The target is a YdhR family protein from Cyanophyceae, with this sequence: MIAVLVQFKLPASMTREHVKELFADIAFMFFDIPGLIRKYFLLAEDTDTVGGVYLWRSRQDAERYYTENFRLSIREQFGSEPFIIYFESPVVVDNMTGEAIAIS

The starting minibinder is: KKKRKKRIKKRMKYMLYRLKKKNKKELKQLYKFILANYEYFLDYNKNNDDDDDDDEAFESQKYIFIQALFYIKKKLQ

Predicted structure:
């Protein structure tokens, strides 16, 4: 599996409360994205940095998602350039299901 | 298939619950956001190599996007 961290800055016009509401309002847009296993919407606790952590089934699915059009969308909607980092995630432990998922 | 229909209904309820709480100014901003991401969703799915089962997931999520945009457009009339 591949984990991807996306970070960007909020414009000055958005408060943390507005962002929390926005994230809840748009969460439906992430249903059934091919290859997307899980997404966390994230707000940094002490800064105007926000973003998400995405868990992808494969690197191919992740690379197809984070394109220049994705970056453009963040610039248009939030006014900032996203920072995107890929992590190999060989094992995922999920205590909600009580299972571990390993890539063979 | 019955699990998938239940899941779609839950997702529709969630989306509508969120949109119904928003005023017209918020809905105008959300419309632009949702439309841009709908176009991105369509583009991302064009390059997916998977077959039949992904088609049902694609169509159900496409439907949810369309219903969100339709709701907002109707509300802003």
């Amino acid at each position: 599996m591949i984990a991807v961290l996306v970070q960007f800055k909020l414009p000055a016009s958005m408060t943390r409360e507005h962002v929390k509401e926005l994230f809840a309002d748009i969460a439906f847009m992430f249903f059934d994205i091919p290859g997307l296993i899980r997404k966390y919407f994230l707000l940094a606790e002490d800064t105007d940095t926000v973003g998400g952590v995405y868990l992808w089934r494969s690197r191919q699915d992740a690379e197809r998602y984070y394109t220049e059009n994705f970056r453009l969308s963040i610039r248009e909607q939030f006014g900032s350039e996203p920072f995107i980092i890929y992590f190999e995630s060989p094992v995922v432990v999920d205590n909600m299901t009580g299972e571990a998922i390993a890539i063979s | 298939k019955k699990k998938r229909k239940k899941r779609i209904k839950k997702r529709m309820k969630y989306m509508l619950y969120r949109l119904k709480k928003k005023n017209k100014k918020e809905l105008k901003q959300l419309y632009k956001f949702i439309l841009a991401n709908y176009e991105y969703f369509l583009d991302y799915n064009k390059n997916n190599d998977d077959d039949d089962d992904d088609d049902e997931a694609f169509e159900s999520q496409k439907y949810i996007f369309i219903q969100a945009l339709f709701y907002i457009k109707k509300k802003l009339q």

Every structure and every change in binding described here is a computed prediction, not a measurement.

Would the R18I/F65Y mutant bind less well than the starting design, our first baseline? Yes, it is predicted to bind far less well. R18, on the binder's first helix, forms salt bridges with the target's E21 and D25. Isoleucine still touches D25 but cannot pair with either charge. On the third helix, Y65 keeps the phenylalanine's contact with target M29 and adds a hydrogen bond to its backbone. The lost salt bridges are the likelier cause, though the two mutations are not tested separately.

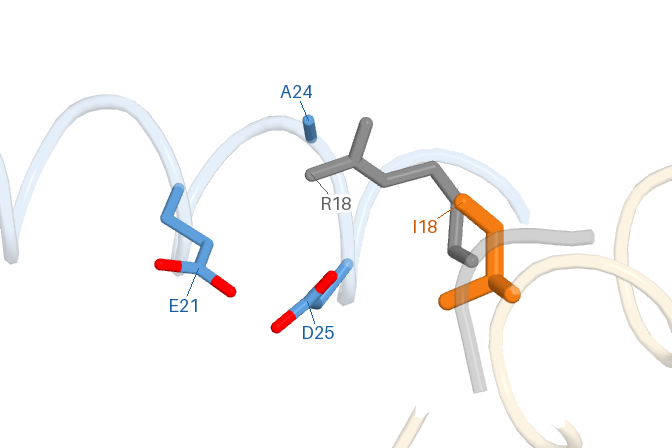
R18I beside target E21, A24 and D25, with the old side chain in gray, the new one in orange and target residues in blue. Dashes in these pictures mark polar contacts in a single prediction; some don't hold up in repeat predictions, and the text doesn't count them.

Is the binder improved by Y40F? It appears so in the prediction. Y40, on the second helix, rests against the target's Y65, N69 and F70 and hydrogen-bonds to the backbone of Y65. Phenylalanine lacks the hydroxyl and keeps only the packing against Y65. The ring seems sufficient at this aromatic patch, but the contacts do not explain the gain. Y40F joins the baseline.

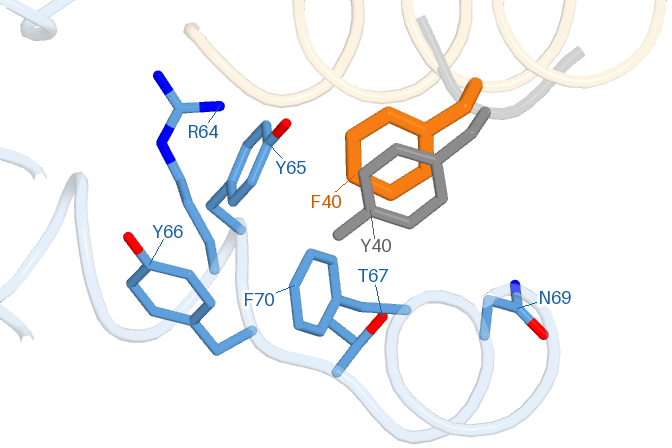
Y40F with target R64, Y65, N69 and F70.

What does A68M do to binding? It brings a large predicted reduction. Both the alanine and the methionine sit against target F28 from the binder's third helix, so the longer side chain finds no new partner. Contacts shift elsewhere, with binder Y14 leaving target A27 and binder I34 leaving target M29. The likely reading is that there is little room beside F28, and extra bulk disturbs the fit.

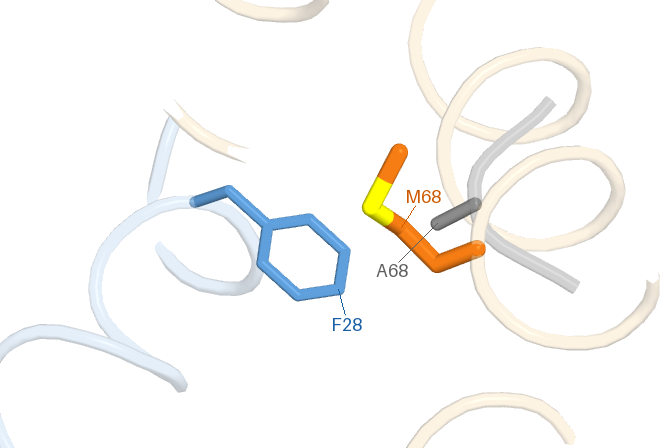
A68M against target F28.

Is R7K/Y44K/A57D an improvement over the baseline? No, it is a predicted step backward. Binder Y44 nestles among the target's I33, P34, R64 and Y65 and hydrogen-bonds to the backbones of P34 and D61. Lysine only grazes that site and brings a positive charge toward R64. Meanwhile, K7 loses the arginine's salt bridge to target D32, and D57 sets a negative charge beside that same aspartate. Any of the three could contribute.

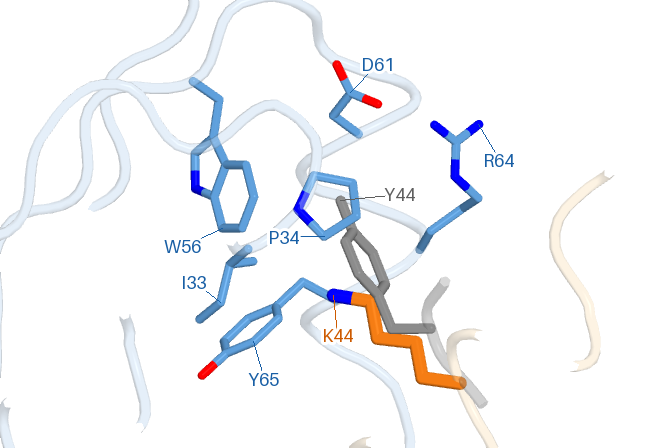
Y44K among target I33, P34, W56, D61, R64 and Y65.

Would R18K/L30Y/N37F bind less well than the baseline? Yes, the modelled binding is weaker. Lysine keeps the charge at binder position 18 and still lies against target A24 and D25, yet the salt bridges to E21 and D25 disappear, perhaps because they need arginine's reach and broad charged tip. On the second helix, Y30 adds a contact with target L22 and a hydrogen bond to D25, while F37 extends from target M29 to F30. Those additions are not enough to rescue the mutant.

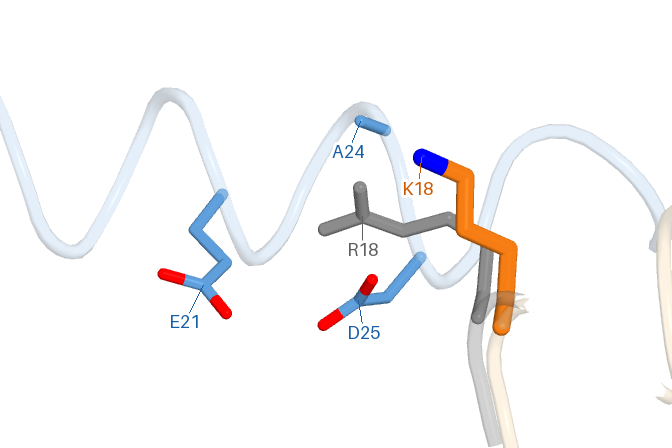
R18K with target E21, A24 and D25.

Does R11G/F33N/N37P improve the binder? It appears not; predicted binding worsens sharply. Glycine gives up R11's salt bridge to target D32 and most of its contact with F31. Binder F33 lies against target I26, M29 and Q77, whereas the small, polar asparagine hardly reaches Q77. Proline, which tends to disrupt helices, trades position 37's contact with target M29 for one with Q77. The whole binder shifts, and its Y44 loses hold of target I33 and P34, so blame is hard to assign.

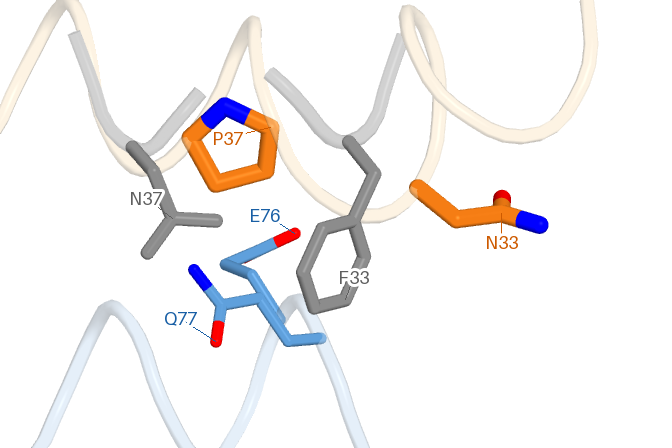
F33N and N37P near target E76 and Q77, with the old binder laid onto the new pose.

What is the outcome of N37G/N45G? A predicted improvement. Both mutations remove side chains from the binder's second helix, nearly erasing position 37's contact with target M29 and ending position 45's contact with P34. In exchange, binder F33 reaches target L22 and F78, and binder F41 meets target I33. Glycine usually costs helix stability, but here the space it frees may let neighboring hydrophobic residues settle against the target. Both glycines enter the baseline.

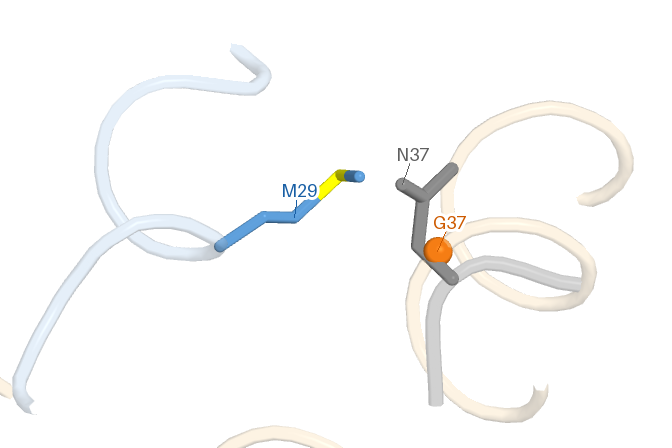
N37G beside target M29.

Does R11F/Y44N improve on this baseline? No, the prediction puts it behind. Phenylalanine at binder position 11 touches target F31 and D32, but cannot form arginine's salt bridge. Asparagine is too short to fill Y44's place, losing its hydrogen bonds and only brushing target R64 and Y65. Binder R4 picks up a salt bridge to target D32, evidently without making up the difference.

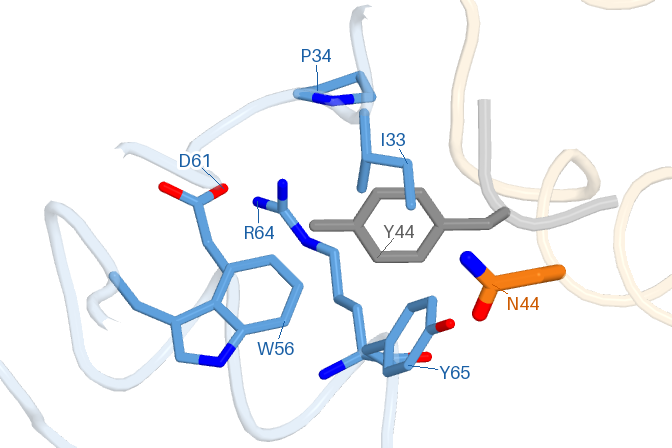
Y44N with target I33, P34, W56, D61, R64 and Y65.

Would the K22H mutant bind less well than the baseline? No, it is expected to bind about as well. K22, in the loop after the binder's first helix, forms salt bridges with target E21 and D25. Histidine replaces them with a hydrogen bond to D25 and stays in contact with that residue. With binder R18 still serving this acidic patch, a polar partner seems adequate at position 22. The baseline keeps its lysine.

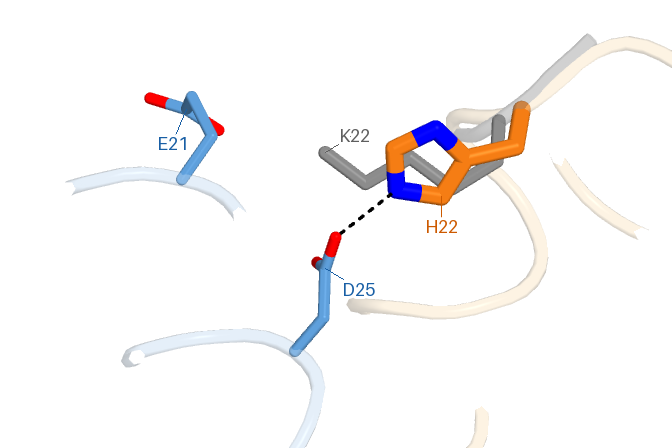
K22H next to target E21 and D25.

Is the binder improved by E26Q? It appears not; predicted binding is essentially unchanged. Neither glutamate nor glutamine at this position on the second helix makes a lasting contact with the target, which is probably why removing the charge matters so little. The mutation is left out.

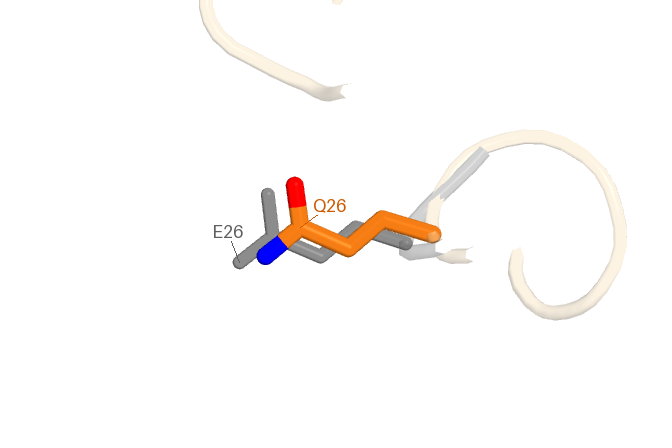
E26Q, with no target residue close enough to be drawn.

What happens to binding with F33I/E39K/A57N? It is predicted to improve. In the baseline, binder F33 touches target L22, Q77 and F78. Isoleucine keeps Q77 and takes up M29, so a smaller hydrophobic side chain appears to suit this spot. N57 sits against target D32 as the alanine did, adding polarity without charge, and position 39 has no stable target contact before or after. Binder F40 also regains target N69. No one mutation can claim the gain, and all three are carried forward.

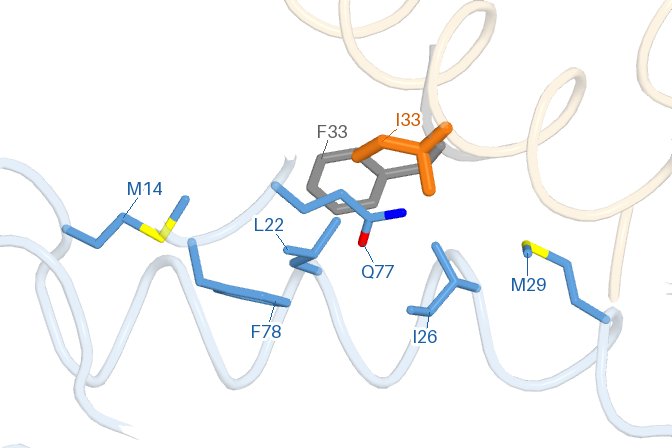
F33I among target L22, I26, M29, Q77 and F78.

Is F41S/N57D an advance on the new baseline? No, its computed binding is weaker. Serine loses the hydrophobic contact between binder F41 and target I33. Aspartate is close to asparagine in shape, but again puts a negative charge next to target D32, where repulsion is plausible. Binder Q61 also loses its hydrogen bonds to the backbones of target F28 and F31. Both mutants carrying D57 fare worse, although each has other liabilities.

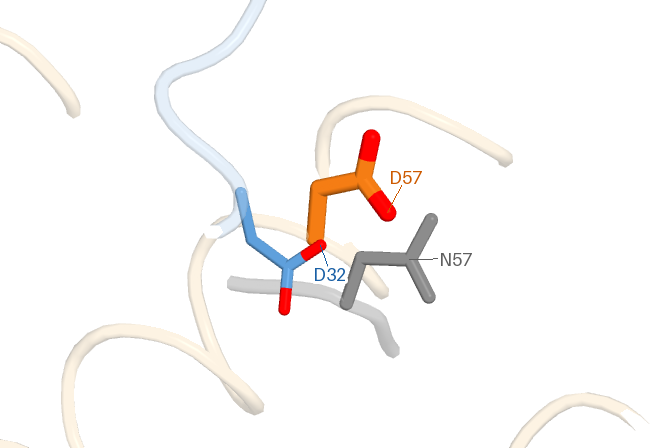
N57D beside target D32.

Would K5E/Y17K/F58L bind less well than the baseline? No, the two are predicted to be about equal. Positions 5 and 17 on the binder's first helix make no consistent target contact with either their old or new side chains. On the third helix, leucine rests against target P34, which F58 only skims. That added contact brings no evident benefit, and the baseline stands.

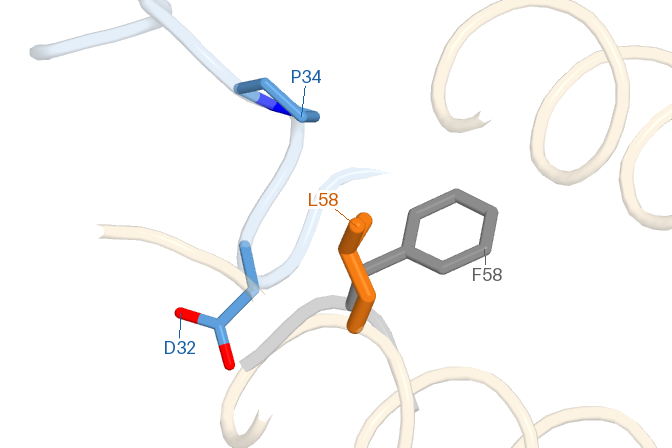
F58L near target D32 and P34.

Does Y17K/K73E make a better binder? It appears not; nothing meaningful changes in the prediction. Binder position 17 again stays clear of the target, as does position 73 on the third helix. Even a charge reversal seems to be tolerated away from the interface. Neither mutation is kept.

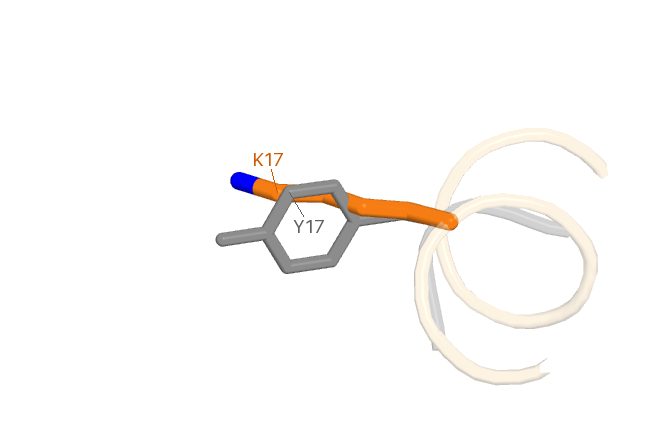
Y17K, with no target residue near enough to show.

What is the binding outcome of Y14V/F40H? No meaningful shift is predicted. Binder Y14 lies against target A27 and hydrogen-bonds to the backbone of A24, and valine does neither. Histidine at position 40 keeps a ring against target Y65 and F70, lets go of N69, and restores the hydrogen bond to Y65's backbone that the original tyrosine made. Either Y14 matters less than its contacts suggest or the two mutations offset each other. The baseline is unchanged.

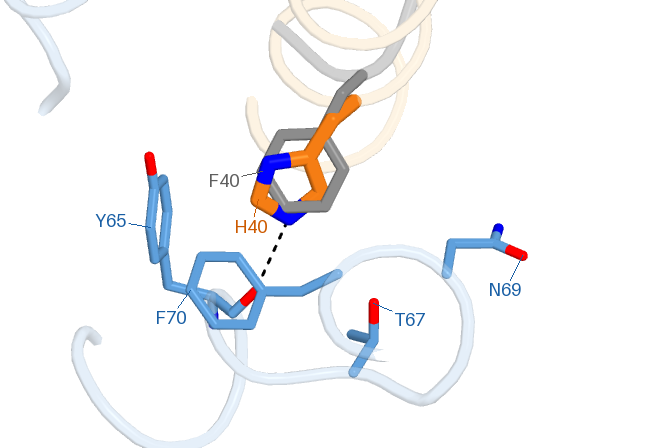
F40H with target Y65, T67, N69 and F70.

Is the D43N/G45V mutant an improvement over the baseline? No, it is modelled as on par. Binder position 43 has no regular partner on the target as either aspartate or asparagine. Valine at position 45 restores a contact with target P34, with no apparent gain or penalty, which suggests that glycine is not essential there. These mutations are not adopted.

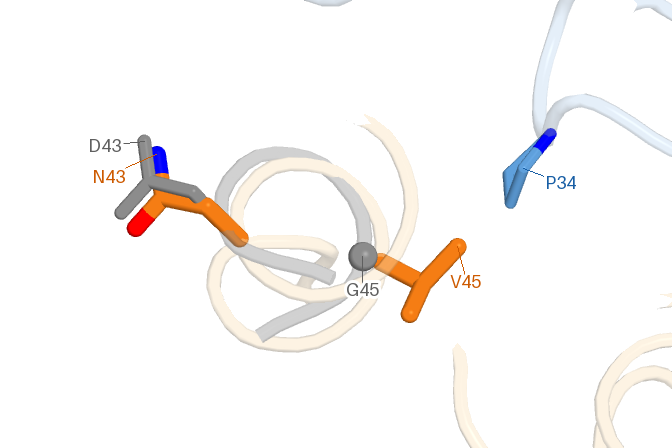
G45V and D43N near target P34.

The best design overall carries F33I/N37G/E39K/Y40F/N45G/A57N. It is predicted to bind far better than the starting design, and its interface is modelled with confidence.

Its sequence is: KKKRKKRIKKRMKYMLYRLKKKNKKELKQLYKIILAGYKFFLDYGKNNDDDDDDDENFESQKYIFIQALFYIKKKLQ

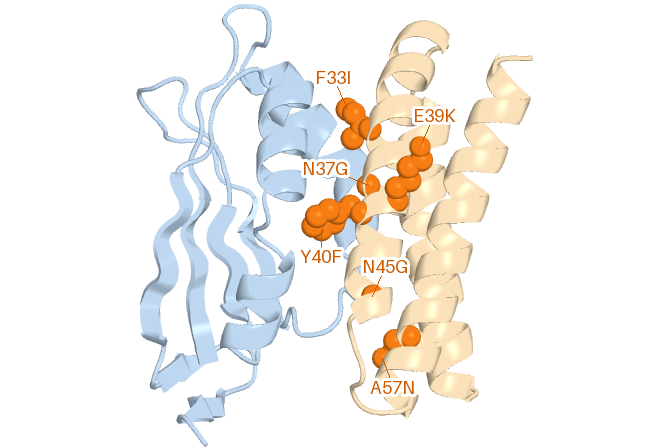
The final complex, with the target in pale blue, the binder in pale orange and side chains that differ from the start as orange spheres.

So what does this target want from a binder? The predictions favor positive charge facing its acidic residues: arginine at binder position 18 for target E21 and D25, supported by a lysine or histidine at 22, and arginines at 7 and 11 for target D32. They also favor keeping binder Y44, whose ring and hydrogen bonds engage the site around target P34, D61, R64 and Y65. The evidence for these arginines and Y44 comes from mutants with several changes, so their individual shares are uncertain.

Between those sites, the favored surface is hydrophobic and close-fitting. Binder M15, I34, I64 and a small A68 surround target F28, while binder I33 and F65 cover target M29 and binder Q61 hydrogen-bonds to the nearby backbone. Of these, only positions 33, 65 and 68 are varied here. Phenylalanine suits position 40 against target Y65 and F70, and at 41 it supplies a contact with target I33. The best design also leaves room with glycine at 37, while position 45 looks more permissive.

The predictions argue most directly against extra bulk at binder position 68. They also caution against replacing the interface arginines or Y44, putting a small polar residue at 33 or 41, placing proline or a large ring at 37, and setting an aspartate at 57 beside target D32. The mutations tried at positions clear of the target, such as 5, 17, 26, 43 and 73, make little predicted difference.